# Mutations in a minibinder against a Polyporaceae YCII-related domain

Target, a YCII-related domain-containing protein from Polyporaceae: MSQADWTPPTYKHNYFLVYIPDVPNAQRSKHHDAHIKHSLPLIQNGTIKLGGALLPQTSKTTDPDVLKNVIGSWIILRAESIEKAWETIKQDPFYTSGEVWDTEKITVTPAYTGMPEVKFD

Starting minibinder: SGSIVEALKAEARALLAELKALDEEVVELYPEFNMKVAMYAYYLMQLLAREDEIKSMTEEELRGRIELINQFIDLAKELIQEAKEAAQ

This is the structural model for those sequences.
């Protein structure tokens, strides 16, 4: 079997890497309940496949206080299209408040995982 | 009114106690890594870290917090049911 006969595995759904830096002095605490309330159904139904916090360049994820200085969010988002991915992002209270996510710096990029079953630690 | 606010605080605390008990069962039923449980735990720990906010919340804030706690309760119950069905 030659290299020319191999094709990448396909997945049932489209996924997008969403990079979301915060505005300066982001009001995460103020909007956190609303953000979680919005996010939980999306996690339950698989729309948010994976996600977490962006951290400053000096952060160590081994520090117990690592989430004290969050500077943004990152998400692997399931959507039928890039347009639908943006619709989902724009519904988040962190987006709509205007006080958390920097809506001018968000990037949404179709993403293909090479490691679909990765486990941290 | 003040009596309504104190009733809502009591309700929120009672629901948090229920959620903590359900979470103990989730932890017991999922001894190995599970991505859905991991994401649930990530958000649950952040909710629990802010438990002391209840004492100074307004009626509107308390109603929102109660609704959120109920969402976690529903999710925990769903995870518990899924684990029990997988064991059959």
């Amino acid at each position: 079997m030659s290299q020319a006969d191999w094709t990448p595995p396909t997945y049932k759904h489209n996924y997008f890497l969403v990079y979301i830096p915060d505005v300066p002095n982001a009001q995460r605490s103020k909007h956190h309940d609303a953000h979680i309330k919005h996010s939980l159904p999306l996690i339950q139904n698989g729309t948010i496949k994976l996600g977490g916090a962006l951290l400053p360049q000096t952060s160590k994820t081994t520090d117990p206080d690592v989430l004290k200085n969050v500077i943004g969010s990152w998400i692997i988002l399931r959507a039928e299209s890039i347009e639908k991915a943006w619709e989902t992002i724009k519904q988040d209270p962190f987006y709509t408040s205007g006080e958390v996510w920097d809506t001018e710096k968000i990037t949404v990029t179709p993403a293909y995982t090479g490691m679909p079953e990765v486990k941290f630690d | 009114s003040g009596s309504i606010v104190e009733a809502l605080k009591a309700e929120a605390r009672a629901l948090l106690a229920e959620l903590k008990a359900l979470d103990e069962e989730v932890v017991e039923l999922y001894p190995e890594f599970n991505m859905k449980v991991a994401m649930y735990a990530y958000y649950l720990m952040q909710l629990l870290a802010r438990e002391d906010e209840i004492k100074s919340m307004t009626e509107e804030e308390l109603r929102g917090r109660i609704e959120l706690i109920n969402q976690f309760i529903d999710l925990a119950k769903e995870l518990i049911q899924e684990a029990k069905e997988a064991a059959q």

The site centers on a helical stretch of the target from S29 to Q44. It offers hydrophobic side chains at I36, L40 and I43 and polar ones at H32, D33, K37 and Q44, with strand residues K49 to A53 and loop residues V118 and K119 alongside. The binder meets it mainly through helices 2 and 3. All structures and changes in binding described here are predictions, and none has been measured.

Each variant is compared with the parent sequence, the best design up to that point. Mutations are always in the binder.

## Helix 3 and the hydrophobic patch

L75F replaces a helix 3 leucine that rests against target Q44. With this mutation, the modelled complex seems much more tightly bound. The phenylalanine keeps the Q44 contact and also reaches target L40 and I43, so its broad, nonpolar ring probably covers hydrophobic surface that leucine leaves open. L75F enters the parent sequence.

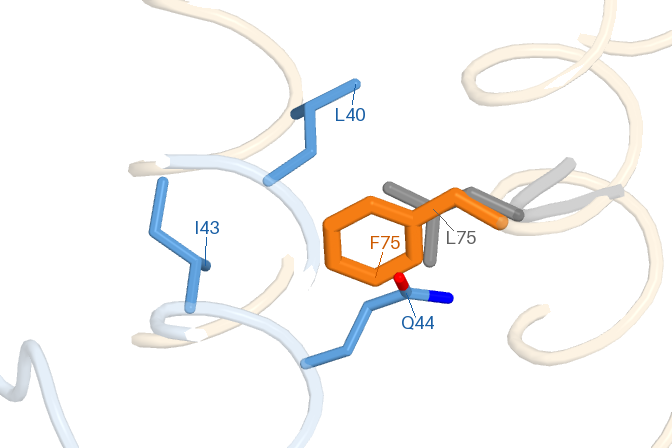
L75F beside target L40, I43 and Q44, with the old side chain in gray, the new one in orange and target residues in blue. In every panel, a dashed line is a polar contact in that particular model; a bond that most other predictions lack is treated as absent in the text.

F72W enlarges a ring one turn earlier, where phenylalanine lies against target I36 and L40. Judged against the parent sequence, it confers greatly diminished predicted binding. Tryptophan touches the same residues, but binder Q71 loses its hydrogen bond to the backbone of target K37. The extra bulk may displace the helix without finding new partners, and F72 is retained.

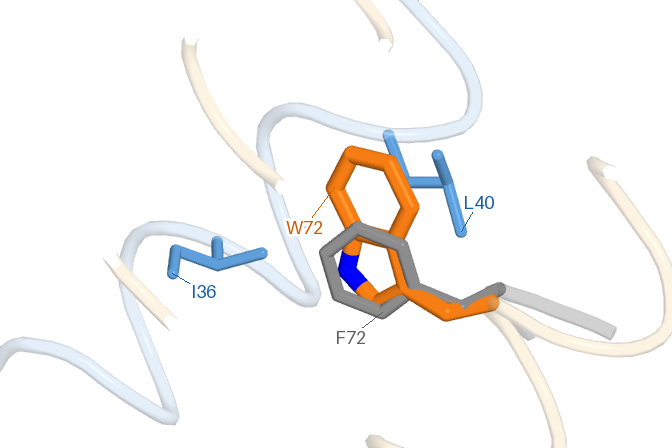
F72W with target I36 and L40.

F72D puts a short, acidic side chain at that same contact with target I36 and L40. Here predicted binding weakens sharply, and the binder cannot be placed reliably on the target. Aspartate would remove a hydrophobic surface and bring a charge against nonpolar residues. Together, the two substitutions suggest that this position needs both the size and the greasiness of phenylalanine.

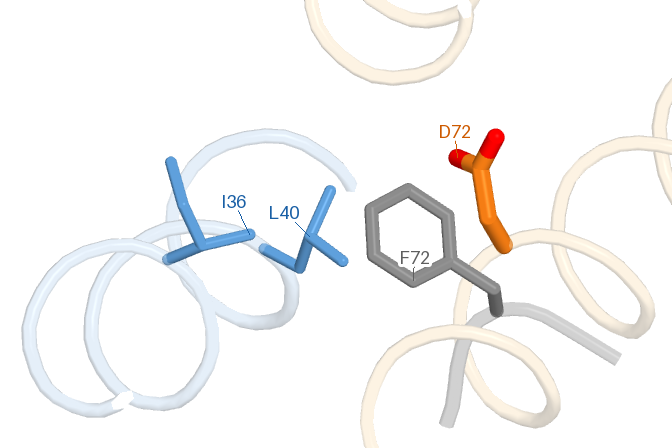
F72D with target I36 and L40.

## Helix 2 and the surrounding surface

The next variant combines F33Y, Q46R and E78H. In the parent sequence, loop residue F33 touches target K119, Q46 in helix 2 packs against and hydrogen-bonds to target H32, and E78 in helix 3 hydrogen-bonds to target Q44. After these mutations, the binder is predicted to bind more loosely. Y33 and R46 preserve the old contacts, but R46 brings positive charge near target R28, and H78 only grazes Q44. Either the repulsion or the lost hydrogen bond could be responsible, and the set is dropped.

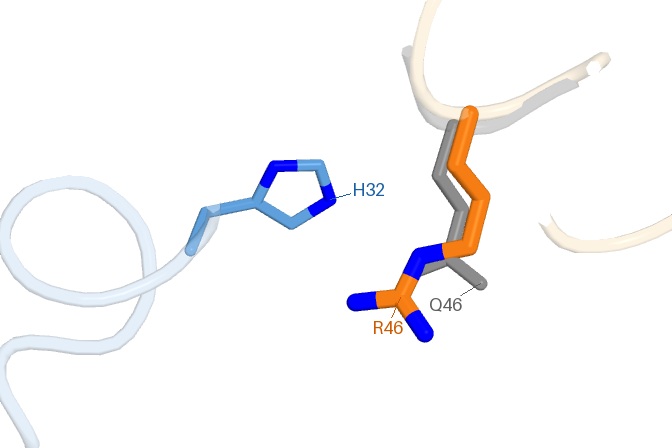
Q46R with target H32.

M35P changes a methionine at the start of helix 2 that packs against target L50. As a result, predicted affinity increases. The proline merely brushes target K49, L50 and V118, but binder Y43 now packs against target H35 and hydrogen-bonds to it. Proline is often well tolerated in the first turn of a helix, and here it may settle helix 2 into a better position. M35P is carried forward.

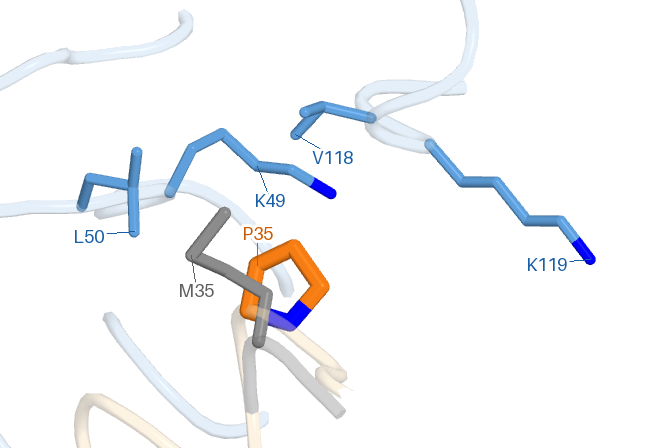
M35P with target K49, L50, V118 and K119.

K77E reverses the charge of a helix 3 residue with no lasting target contact. The computed verdict is much weaker binding than the parent sequence. The glutamate likewise stays clear of the target, and the only new interaction is a hydrogen bond from the backbone of binder G64 to target K37. The contacts do not explain this result. K77 is kept.

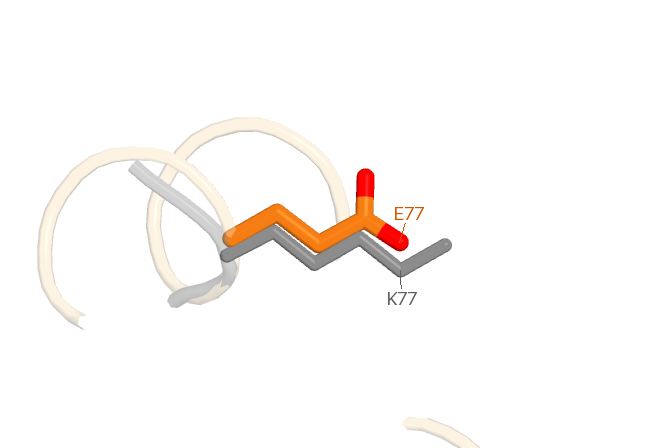
K77E, with no target residue near enough to be drawn.

Y43R replaces a helix 2 tyrosine that hydrogen-bonds to target H35 and packs against H35, I36, S39 and I43. With arginine here, the modelled complex seems far more loosely bound. R43 hydrogen-bonds to target H35 and S39 and touches I36, L40 and I43, while binder Q46 loses its hold on target H32. A flexible, charged side chain probably suits this largely hydrophobic spot less well than a flat ring, despite its hydrogen bonds. Y43 stays.

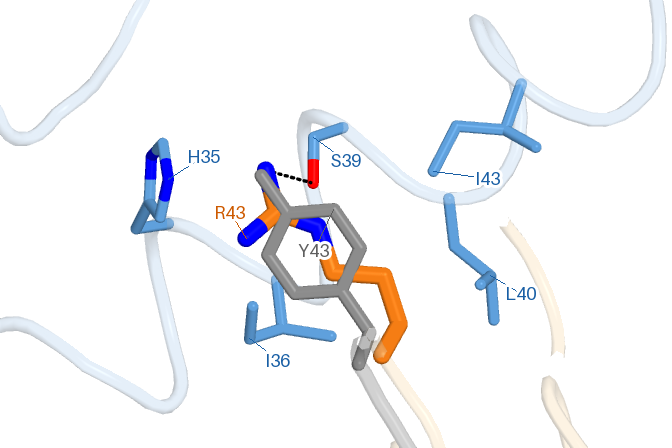
Y43R with target H35, I36, S39, L40 and I43.

## Helix 3 along target K37 and L40

V27K, G64E and Q71M arrive together. Neither V27 in helix 1 nor G64 in helix 3 has a steady target contact, whereas Q71 lies against target K37 and hydrogen-bonds to its backbone. Relative to the parent sequence, the set confers improved predicted binding. K27 remains away from the target, E64 forms a salt bridge with K37, and M71 trades the hydrogen bond for packing across K37, L40 and P41. Binder F33 also picks up target V118. Charge pairing and wider nonpolar coverage are both plausible causes, though neither is tested alone. All three mutations join the parent sequence.

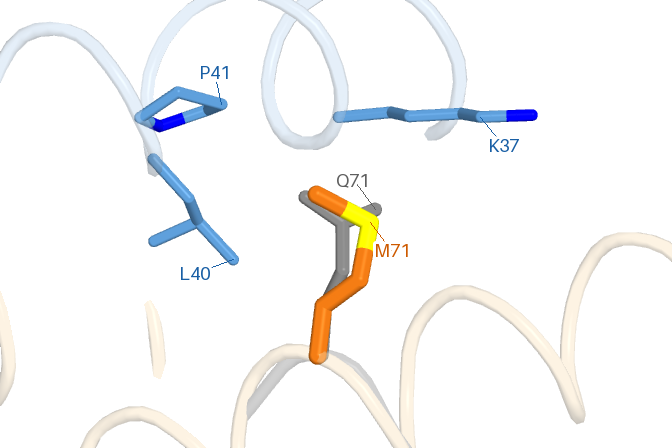
Q71M with target K37, L40 and P41.

F75Q exchanges the ring spanning target L40, I43 and Q44 for a polar amide. With this mutation, predicted binding weakens greatly. Glutamine hydrogen-bonds to Q44 and packs against it, but leaves L40 and I43. Binder F33 also loses target V118, and binder Y43 loses target H35. An exposed hydrogen bond appears to be poor compensation for the hydrophobic cover, so F75 remains.

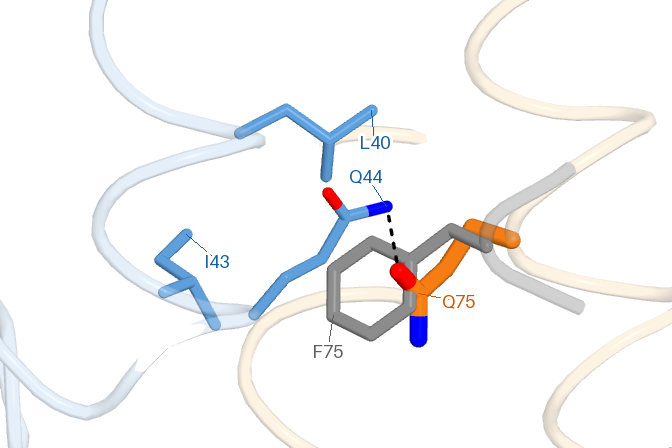
F75Q with target L40, I43 and Q44.

R65Q, L68K and F75R alter the contact face of helix 3. R65 forms a salt bridge with target D33, L68 packs against target D33, I36 and K37, and F75 covers target L40, I43 and Q44. After these mutations, the binder is expected to bind far more loosely, and no dependable bound arrangement emerges. The variant removes a charge pair and puts positive charges in place of hydrophobic side chains, with K68 likely near target K37. The blame cannot be apportioned, and none of the mutations is kept.

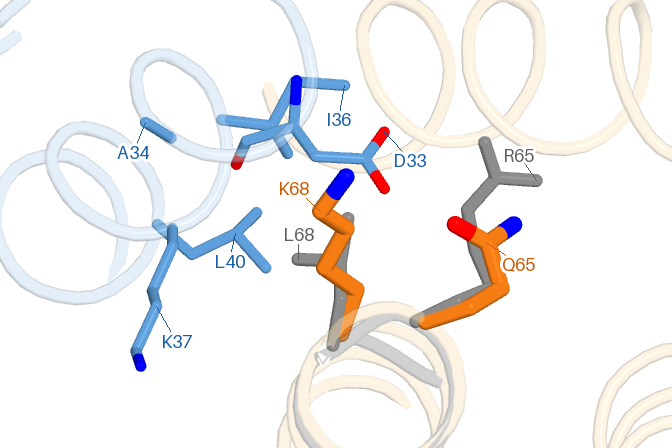
L68K and R65Q, laid onto the parent's pose, with target D33, A34, I36, K37 and L40.

M71I substitutes a branched side chain for the methionine lying across target K37, L40 and P41. Predicted affinity decreases steeply as a result. Isoleucine still meets K37 and L40 but no longer reaches P41, and binder F33 loses target V118. Hydrophobicity alone seems insufficient here, and methionine's length and flexibility probably matter. M71 is retained.

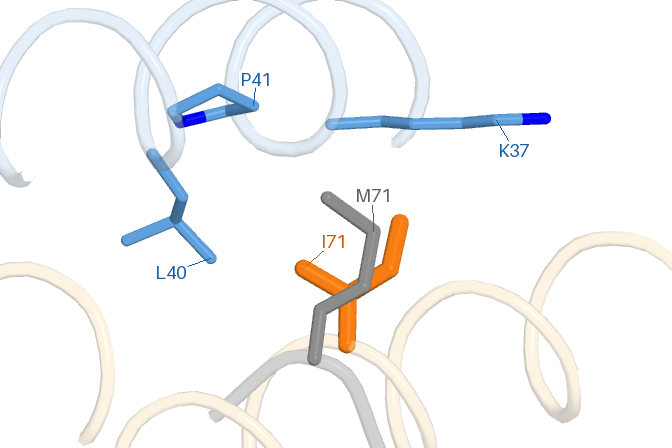
M71I with target K37, L40 and P41.

F75Y adds a hydroxyl to the ring that covers target L40, I43 and Q44. Binding is computed to be greatly weakened relative to the parent sequence. Tyrosine touches the same residues, and the only contact lost is between binder F33 and target V118, so the contacts say little about the size of the drop. The hydroxyl may crowd the site or be partly buried without a partner. Phenylalanine stays.

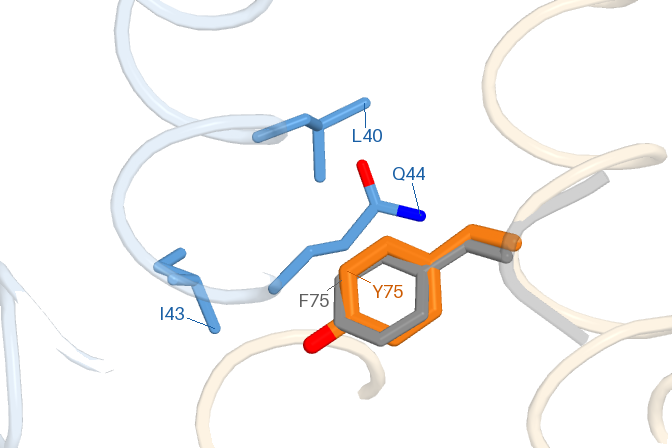
F75Y with target L40, I43 and Q44.

## The polar edge and outer surface

R65S shortens the helix 3 residue that pairs with target D33. With serine in its place, the modelled complex seems much more loosely bound. S65 makes no steady target contact, and helix 2 is affected too: binder Y42 leaves target G52, Y43 leaves target S39, and R50 loses its hydrogen bond to target H32. The salt bridge may therefore help align the wider interface. R65 is kept.

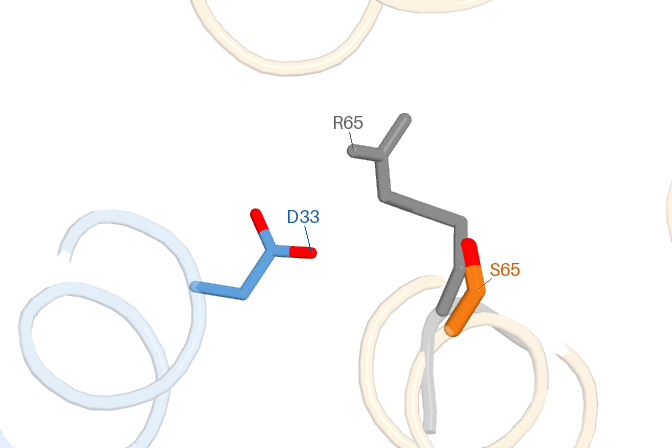
R65S with target D33.

S3R in helix 1 is combined with the loop mutations E32D and T58D, all at positions without steady target contacts. Compared with the parent sequence, they confer essentially no change in predicted binding. The new side chains also stay off the target, which probably explains the tolerance. Binder F33 loses target V118 here as well, suggesting that this contact matters little on its own. The parent sequence is unchanged.

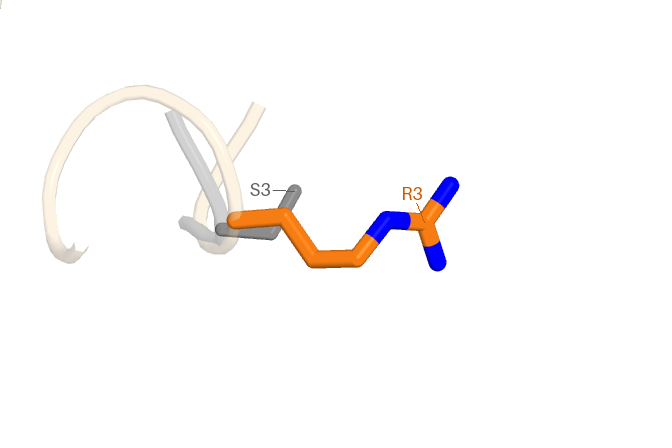
S3R, with no target residue close enough to be shown.

Another variant carries M45Y and R50Q in helix 2 and E67D in helix 3. M45 only skims target L67, R50 packs against and hydrogen-bonds to target H32 while pairing with D33, and E67 pairs with target K37. With these mutations, predicted binding weakens. Y45 now packs against target L67 and Q50 keeps the H32 contacts, but Q50 cannot form the salt bridge and the shorter D67 scarcely reaches K37. The F33 contact with target V118 also lapses. The lost charge pairs plausibly outweigh the added packing, and the set is not adopted.

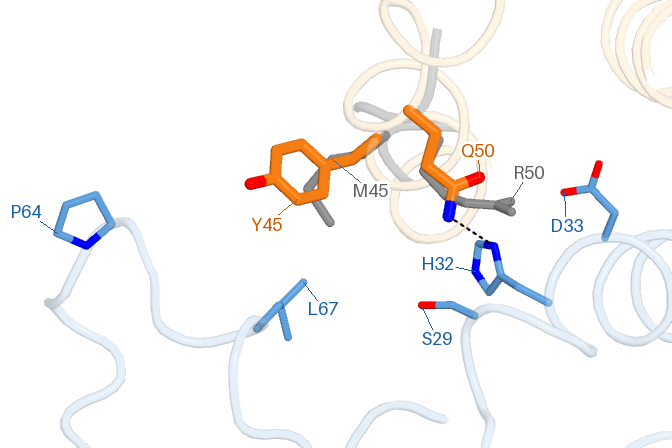
R50Q and M45Y with target S29, H32, D33, P64 and L67.

Y42S, Q46Y and R50S run along one face of helix 2. Y42 lies on target G52, Q46 and R50 both pack against and hydrogen-bond to target H32, and R50 also pairs with target D33. After these mutations, the binder is predicted to bind far more loosely. Neither serine holds a target contact, Y46 packs against H32 and I36 without the hydrogen bond, and binder Y43 no longer packs against target H35. The combined loss of packing and polar bonds is the likely cause, and the variant is set aside.

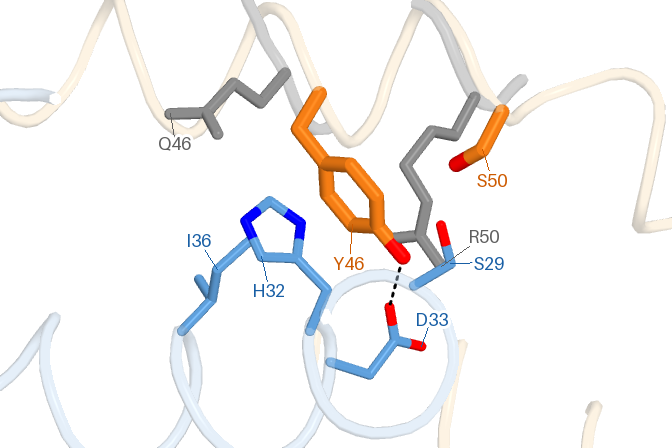
Q46Y and R50S with target S29, H32, D33 and I36.

## The interface as a whole

The best design carries V27K, M35P, G64E, Q71M and L75F. It is predicted to bind much more tightly than the starting design, with a confidently modelled interface.

Final sequence: SGSIVEALKAEARALLAELKALDEEVKELYPEFNPKVAMYAYYLMQLLAREDEIKSMTEEELRERIELINMFIDFAKELIQEAKEAAQ

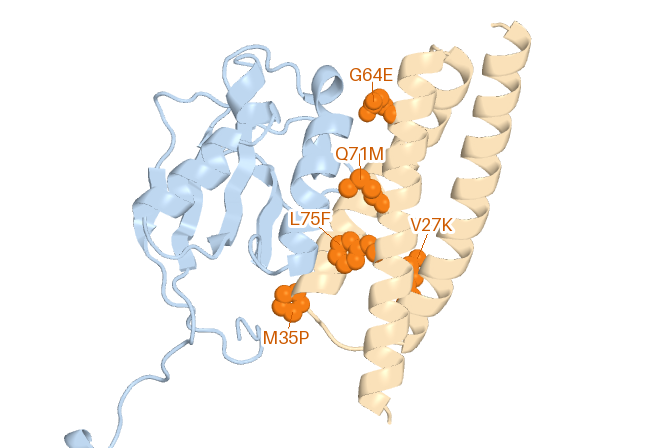
The final complex, with the target in pale blue, the binder in pale orange and side chains that differ from the start as orange spheres.

The predictions favor closely fitted hydrophobic cover over target I36, L40, P41 and I43. In the binder, this means phenylalanine at 72 and 75, a long, flexible methionine at 71, and tyrosine at 43, which also hydrogen-bonds to target H35. L68 and M39 extend this surface, though neither is tested alone, and proline is preferred to methionine at the start of helix 2.

Around that core, the predictions favor long side chains of complementary charge: binder R65 and R50 toward target D33, and E64 and E67 toward target K37. Binder Q46 and E78 supply hydrogen bonds to target H32 and Q44. Of these polar positions, only R65 is mutated in isolation.

The changes to avoid, by these predictions, are new charges or polar groups on the hydrophobic patch, rings larger than phenylalanine at 72 or 75, isoleucine at 71, shortened salt-bridge partners and possibly positive charge near target R28. Some positions away from the target tolerate change, but K77E shows that a residue without target contacts can still matter to predicted binding.